# Side-chain substitutions in a minibinder against FlgF

The target is the bacterial flagellar basal-body rod protein FlgF.

Target sequence: MIKGFYSAVSAMVANANRQQVLAHNAANMDTPGFKQVLSSFDEFWKTPVVFPPGNLQNLSAMTYSGMLGLGVENAPEISDFTQGALQLTGNMFDLALEGEGFFRIETEAGERYTRDGRFIRDAEGQLVTVDGNYVLDENGNHITLPNGQILIDQNGQVLSEDNLIAQIGMVIFENPAEELTPDEGNLFEAAAAATGEGSPQVLQGYLEMSNVNPTQLMTQLVEVARTYEAAQKMVQNQDELTGKAISTLGRIG

Starting binder: MSEEEERIYRLAGEVAKVILETGENPEELADELEELAERYEEEGDEEALREASEVMEDYLDEALENQ

Structure prediction before any mutation:
């Protein structure tokens, strides 16, 4: 009874997380630069206790202890940084990065990073995201643009009438999935400074599309369905055993 | 993104919510989607996306009738 109950509770906690991750990814399938979130709950709290052959008495204790150790705390989010498809938009301030790298963005909460290159020139001439956060240059300063046509080359140099105005700030993280955490507004937060090497290529007039994958969504849905079914069967089996025990005792009395 | 892919994304989120909130039996849904995901990924069978959408819609329709 206790083993079946804890297994069902653990399965429902994992399913709630899987459902939230799936809904989040589906809602952002059209969001430029979006990196799908993977459920890390299954990787961090899954501690399958491999039962040694021939010892059934230890199986219940090992499984019960392993499930109790997991708790119900929030699961960490892990993002898949596989590059999404590049789409030509023709907009002067739409930028995409080919290869690795992230744009540097200043927010009220500090410096953030993104693959979402939907930028605009605000009323004061500053380069900002669609949410009004400042795009940073290589030195961490805001970028102010003159009116008129702006050319941005593959190195991220911002040119106006052949004059260099600024260098788009870009960084490379060696292991983005370990170094970056999703934040609001399609941004990522880093705990430490970027240490990756290389020069990302900038494509003006392009946007990187979401990397959400239909196959991964179908697989995630199968996992939700399978886990729910297993948990429901465990609850039904416990109810049947309890009902049979009560009926047997009632007949004795 | 194709129209069929957009349908998959929308339906997957709705089905997952229905599974958790209503408890409508998902056994047949899971069996069919697992086979369809393999056909799409391993065999490149684009028809599998349309079939997956239909399976998910049937599941949602059945859950609605039982509410």
């Amino acid at each position: 009874m206790i083993k079946g109950f804890y297994s069902a509770v653990s399965a429902m906690v994992a399913n709630a997380n899987r459902q939230q991750v799936l809904a989040h990814n589906a809602a952002n399938m059209d969001t430029p630069g979006f990196k799908q979130v993977l459920s890390s709950f299954d990787e961090f709290w899954k501690t399958p206790v491999v039962f040694p052959p021939g010892n059934l008495q230890n199986l219940s204790a090992m499984t019960y202890s392993g499930m109790l150790g997991l708790g119900v705390e929030n699961a960490p989010e892990i993002s898949d940084f596989t590059q999404g498809a590049l789409q030509l938009t023709g907009n002067m301030f739409d930028l995409a990065l080919e290869g690795e790298g992230f744009f540097r963005i200043e927010t009220e909460a500090g410096e953030r990073y993104t693959r979402d290159g939907r930028f605009i020139r605000d009323a004061e001439g500053q380069l900002v995201t669609v949410d009004g956060n400042y795009v940073l240059d290589e030195n961490g300063n805001h970028i102010t643009l003159p009116n008129g046509q702006i050319l941005i080359d593959q190195n991220g140099q911002v040119l106006s009438e052949d004059n260099l105005i600024a260098q788009i700030g870009m960084v490379i993280f060696e292991n983005p999935a370990e170094e970056l955490t999703p934040d609001e507004g399609n941004l990522f937060e880093a705990a430490a400074a970027a240490t990756g090497e290389g020069s990302p290529q900038v494509l003006q007039g392009y946007l990187e599309m979401s990397n959400v994958n239909p196959t991964q969504l179908m697989t995630q849905l199968v996992e939700v369905a399978r886990t729910y079914e297993a948990a429901q069967k465990m609850v039904q089996n416990q109810d049947e055993l309890t009902g049979k025990a009560i009926s047997t005792l009632g007949r004795i009395g | 993104m194709s129209e069929e892919e957009e349908r998959i994304y929308r339906l997957a989120g709705e089905v997952a919510k229905v599974i958790l909130e209503t408890g409508e039996n998902p056994e047949e849904l899971a069996d069919e989607l697992e086979e369809l995901a393999e056909r799409y990924e391993e065999e490149g069978d684009e028809e599998a996306l349309r079939e997956a959408s239909e399976v998910m819609e049937d599941y949602l329709d059945e859950a609605l009738e039982n509410q």

Every structure and binding outcome described here is a computational prediction, not a measurement.

## D31A

Binder D31 lies in helix 2, with unknown contacts because the starting design cannot be placed reliably on FlgF. Alanine here is predicted to weaken binding. The mutant's placement is also uncertain, so contacts offer no explanation.

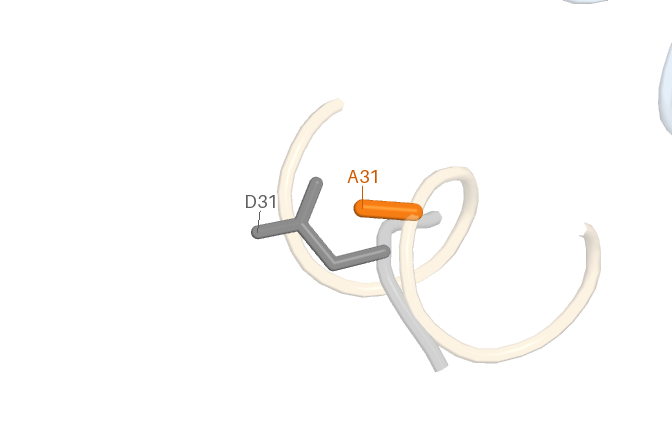
D31A, with the old binder laid onto the new pose, the old side chain gray and the new one orange; target residues, blue in other close-ups, are too distant to draw. Each close-up shows one of several predicted models, with close polar atoms joined by dashes; some don't hold up in repeat predictions, and the text doesn't count them.

## D31Q

Glutamine replaces the same aspartate, removing its charge while staying polar. The predicted effect is negative. No dependable binding mode emerges to show why, and D31 stays.

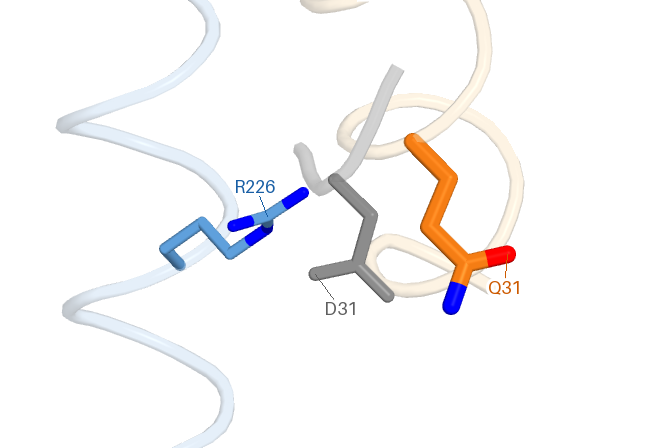
D31Q beside target R226.

## E6R

This substitution reverses a charge in binder helix 1, where E6 has no assignable partner. It is predicted to strengthen binding greatly. The binder now has a defined pose, with R6 forming a salt bridge to target loop residue D30. Glutamate would probably repel that aspartate, whereas arginine may fix the helix against it. This mutant becomes the best design so far.

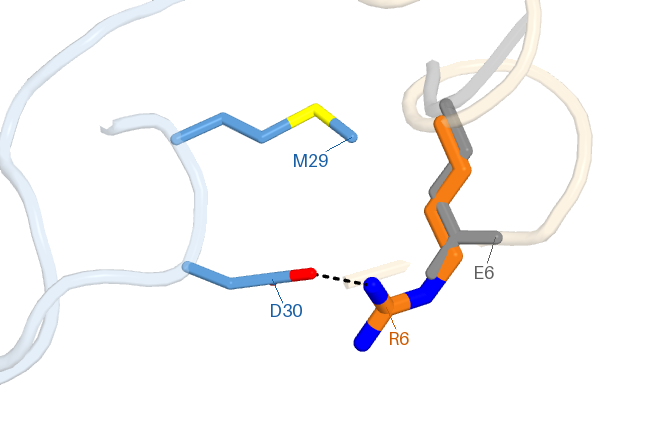
E6R with target M29 and D30.

## Y9T+A16M+P26M

Binder Y9 rests against target M29, V212, N213, P214 and L217, and hydrogen-bonds to the V212 backbone. Further along helix 1, binder A16 touches target Q19 and L22, while P26 in helix 2 meets target A225. The predicted effect of replacing all three is strongly negative. The pose becomes unreliable. Threonine may underfill its site or the methionines may crowd theirs, but these effects cannot be separated.

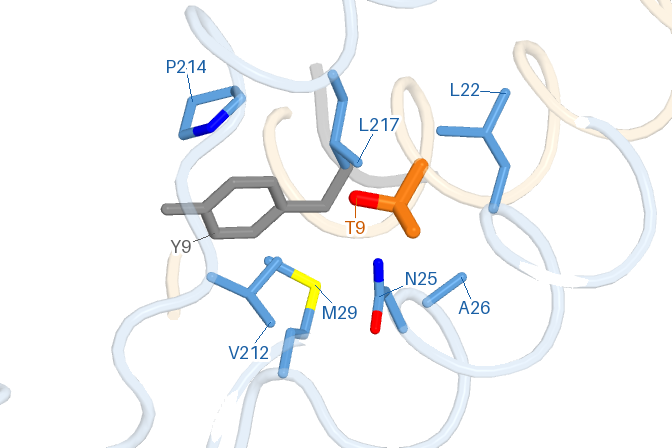
Y9T among target residues including M29, V212, P214 and L217.

## Y9H+A30K+E34R

Histidine replaces Y9 at the target patch around M29 and P214. In binder helix 2, A30 touches target R226, and E34 forms a salt bridge to that arginine while lying against target V222. The combination is predicted to weaken binding sharply, and leaves no trustworthy pose. Two new positive charges near R226 suggest repulsion, although losing the tyrosine may also matter.

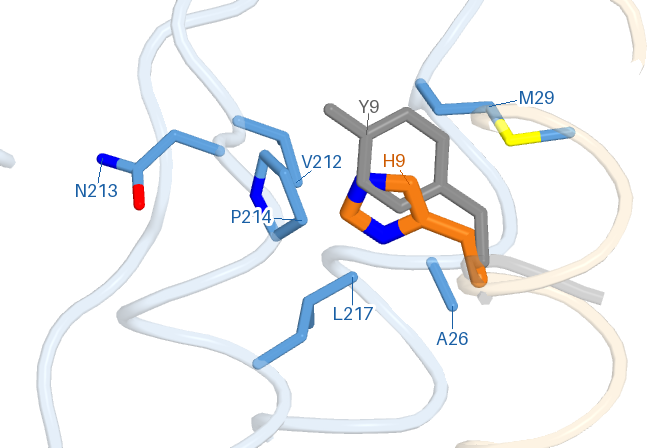
Y9H laid onto the earlier pose, near target M29, V212, P214 and L217.

## E34K

Here only E34, the binder's salt-bridge partner for target R226, changes. The predicted effect is large and negative. The binder no longer docks convincingly, plausibly because lysine turns an attractive charge pair into a repulsive one.

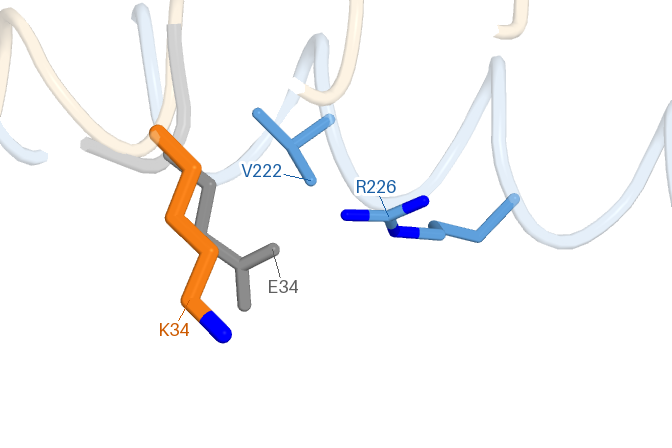
E34K with target V222 and R226.

## A30L

Leucine adds nonpolar bulk where binder A30 meets target R226. Predicted binding weakens greatly, and new contacts cannot be assigned. The helices probably approach too closely here to admit a larger side chain.

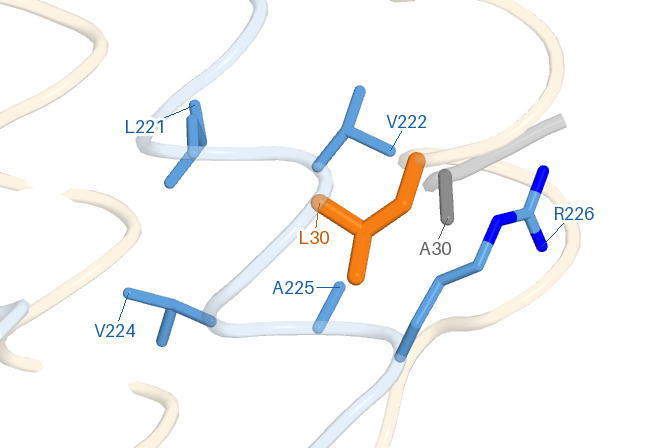
A30L laid onto the earlier pose, near target V222, A225 and R226.

## E27D+A30Y+E34I

All three positions lie in binder helix 2: E27 sits against the like-charged target E229, A30 touches target R226, and E34 contacts target V222 and R226. Together the substitutions are predicted to weaken binding severely. No reliable arrangement remains. Crowding by tyrosine and loss of the salt bridge are both plausible causes, though neither is isolated here.

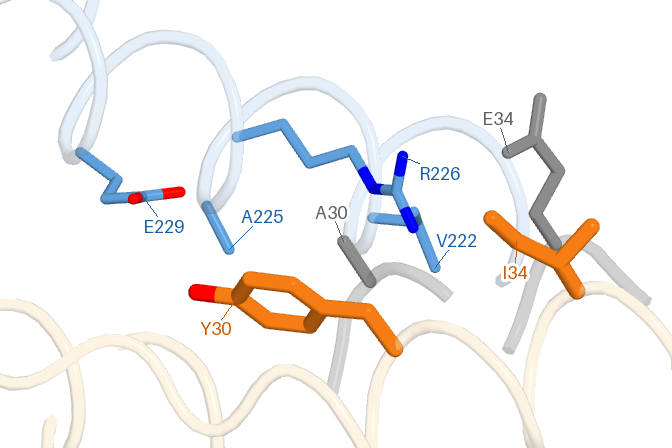
A30Y+E34I with target V222, A225, R226 and E229.

## E34D

Aspartate keeps the charge that binder E34 presents to target R226, on a side chain one methylene shorter. The predicted effect is strongly negative, with the docking left uncertain. Charge alone appears insufficient: glutamate's length may be needed to reach R226 while covering target V222.

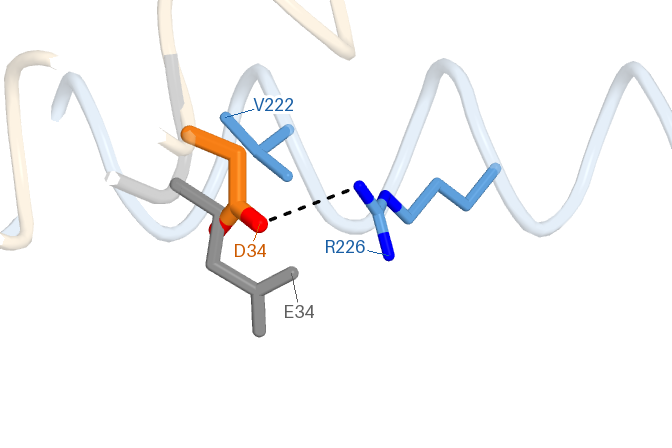
E34D with target V222 and R226.

## K17R+L33I+A37R

Binder K17 in helix 1 only grazes target Q19. In helix 2, L33 touches target L221 and A37 touches target M218. This mutant is predicted to strengthen binding.

R17 still just brushes Q19, while I33 now lies against target M218 and V222. R37 keeps the M218 contact, reaches target T215 and T219, and hydrogen-bonds to T219. Broader coverage of the target helix probably helps, although no single substitution can be credited. All three join E6R in the best design so far.

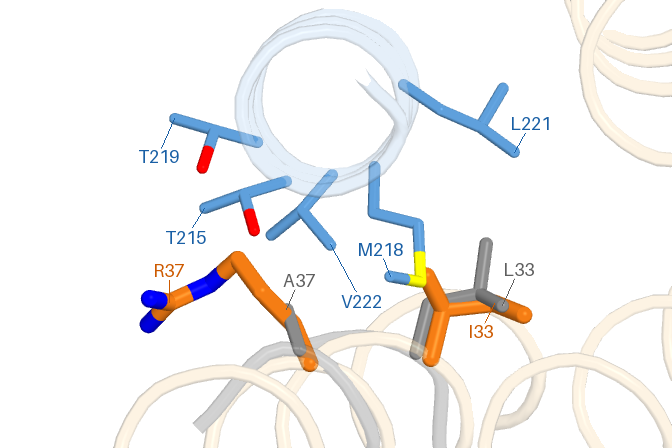
L33I+A37R with target T215, M218, T219, L221 and V222.

## N25V

Binder N25 sits in the loop before helix 2 and makes no persistent contact with the target. Valine is predicted to weaken binding greatly, and the pose becomes uncertain. Contacts do not explain this. One possibility is that the turn needs a backbone shape that asparagine adopts more readily than β-branched valine.

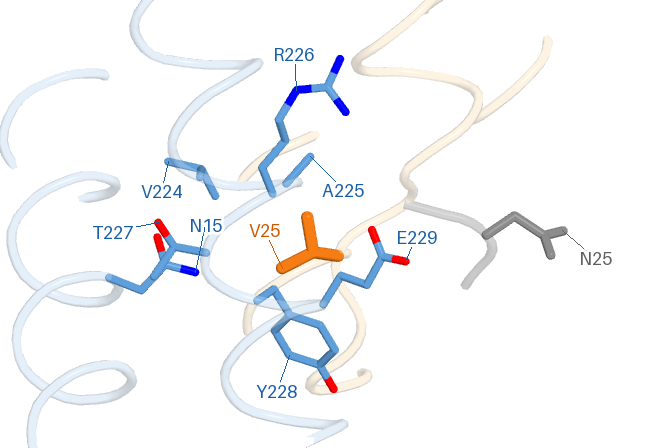
N25V laid onto the earlier pose, with target residues including N15, A225, Y228 and E229.

## E34I

Isoleucine, now on its own, replaces the binder glutamate that contacts target V222 and R226. The predicted effect is strongly negative. The binder finds no dependable placement. A nonpolar side chain might suit V222 but cannot pair with R226; together with E34K and E34D, this suggests a need for both negative charge and reach.

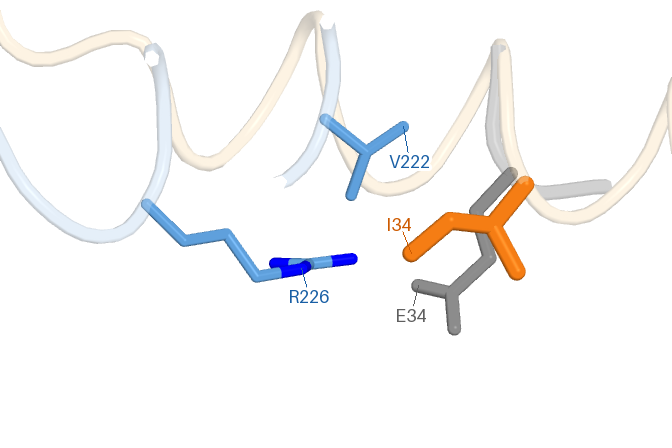
E34I laid onto the earlier pose, beside target V222 and R226.

## Y9I

Binder Y9 contacts target M29, V212, N213, P214 and L217, with a hydrogen bond to the V212 backbone. Exchanging it for isoleucine is predicted to strengthen binding greatly.

I9 gives up the hydrogen bond but keeps those neighbours and adds target A26. Elsewhere, binder I8 gains target P214 and M218, binder P26 gains target Y228, and binder M1 leaves target M29. A compact aliphatic side chain seems to fit this largely nonpolar site better, letting the binder settle more closely. Y9I is carried forward.

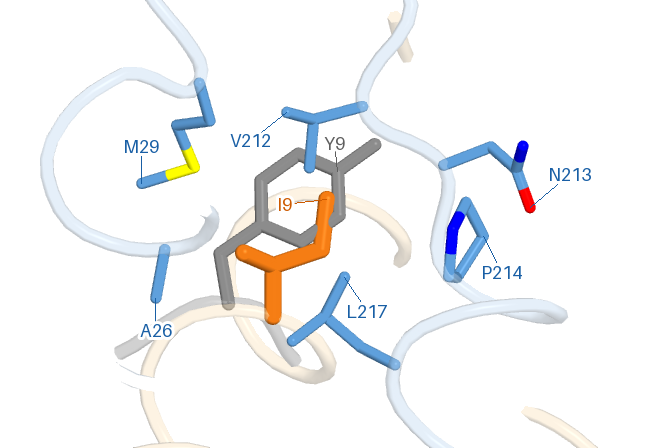
Y9I with target A26, M29, V212, N213, P214 and L217.

## I9Y+E21I+P26L

Tyrosine returns in place of binder I9, which lies between target A26, M29 and P214. Binder E21 in helix 1 has no lasting target partner, and binder P26 touches target A225 and Y228. Predicted binding weakens sharply, with no clear pose. Undoing Y9I probably contributes, while the roles of the other substitutions remain unresolved.

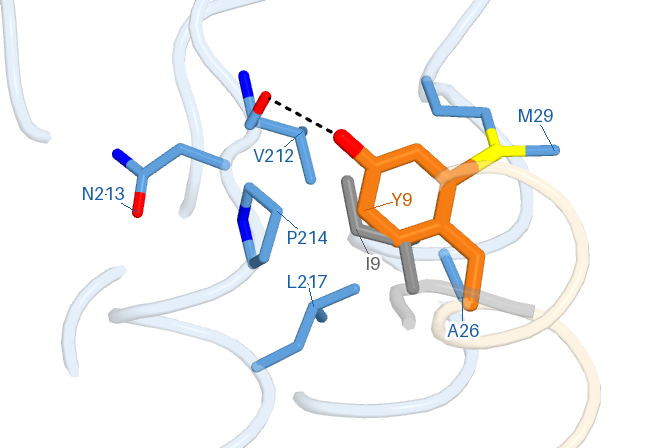
I9Y among target residues including A26, M29, V212 and P214.

## I9F

Phenylalanine puts a ring without a hydroxyl at binder position 9, where isoleucine touches target A26 and the patch around P214. The predicted effect is negative. F9 keeps the patch but misses A26, and binder I8 loses target P214 and M218. New contacts from binder M1, A16 and I19 to target M29, Q19 and V224, respectively, do not compensate. Ring bulk, rather than the hydroxyl alone, therefore seems to be tyrosine's drawback.

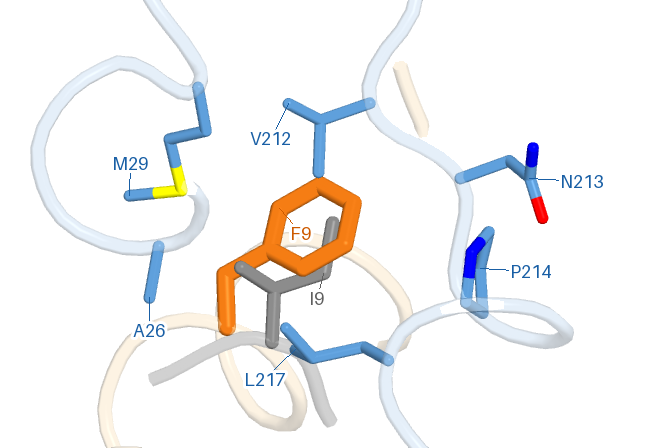
I9F among target residues including A26, M29, P214 and L217.

## E27H

Binder E27 lies against target E229, bringing two negative charges together. With histidine, predicted binding is essentially unchanged. H27 keeps the contact and hydrogen-bonds to E229, so the contacts look better than the outcome. Water may already screen the original repulsion. The best design so far retains E27.

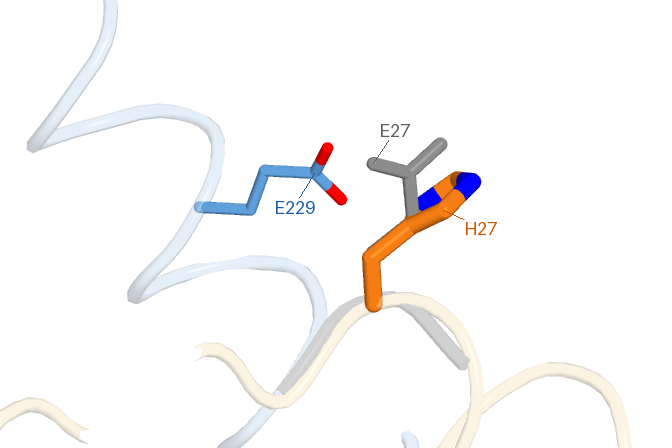
E27H beside target E229.

## A12M+L20E+P26I

In binder helix 1, A12 touches target L217 and L221, and L20 touches target N15 and Q19. Binder P26 meets target A225 and Y228. The combined predicted effect is strongly negative.

M12 adds target P214 and M218, E20 trades its neighbours for target Y228, and I26 adds target E229. Binder I19 gains target V224, while binder I8 loses target P214. Added contacts need not mean a better fit: methionine may wedge the helices apart, or losing leucine or proline may be the greater cost.

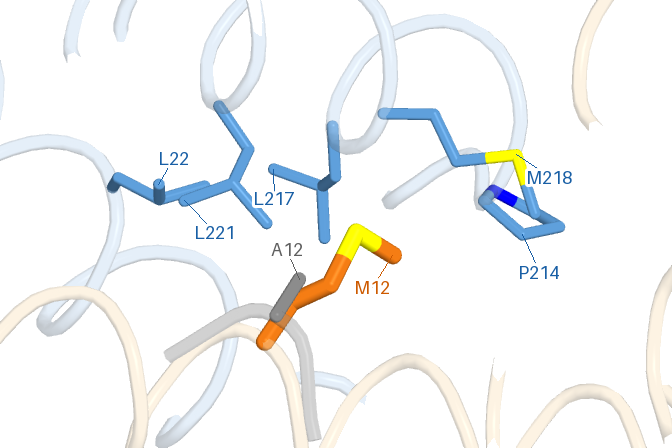
A12M with target L22, P214, L217, M218 and L221.

## R6Y

Binder R6 lies along target M29 and forms the salt bridge to target D30. Tyrosine is predicted to weaken binding. Y6 touches both residues and hydrogen-bonds to D30, while binder A16 loses target L22. A neutral hydrogen bond is probably a poorer anchor than the charge pair, so R6 stays.

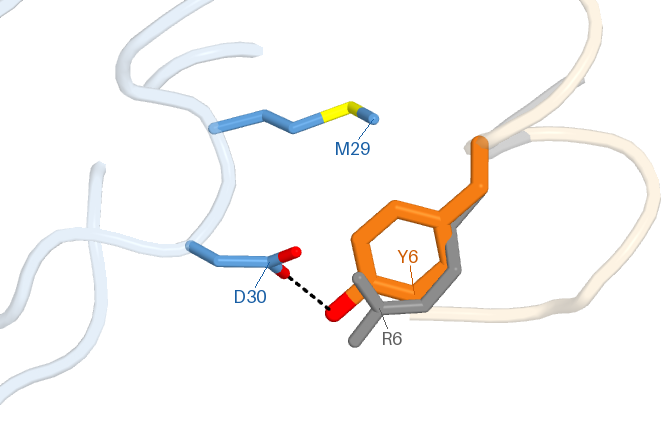
R6Y with target M29 and D30.

## E6R+Y9I+K17R+L33I+A37R

The best design overall carries these five substitutions. Its interface is modelled with confidence, and it is predicted to bind far more strongly than the starting binder.

Final binder: MSEEERRIIRLAGEVARVILETGENPEELADEIEELRERYEEEGDEEALREASEVMEDYLDEALENQ

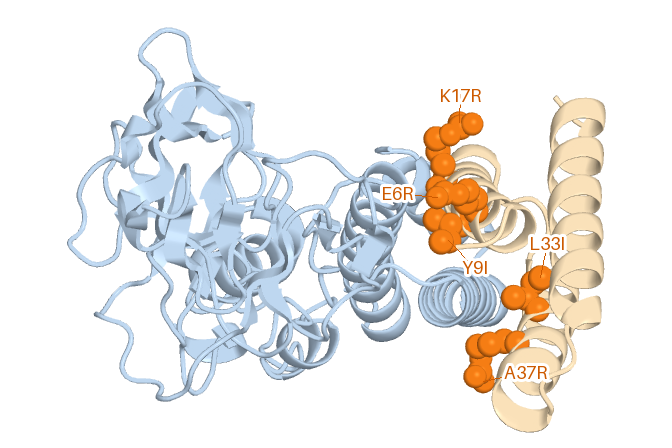
The final complex, with the target pale blue, the binder pale orange and side chains that differ from the start as orange spheres.

In binder helix 1, the predictions favor arginine at position 6 opposite target D30, and compact, nonpolar isoleucine at position 9 between target A26, M29 and P214. Binder I8, A12 and V15 extend that nonpolar face across target P214, L217, M218 and L221. In helix 2, they favor a small residue at position 30 and glutamate at 34, both facing target R226. Binder I33 and R37 cover the area around target M218, though their support comes only as a group with R17.

The predictions argue against aromatic residues at binder positions 6 and 9, bulk at 30, valine in place of loop residue N25, and shortening, neutralizing or reversing the charge-bearing side chain of E34.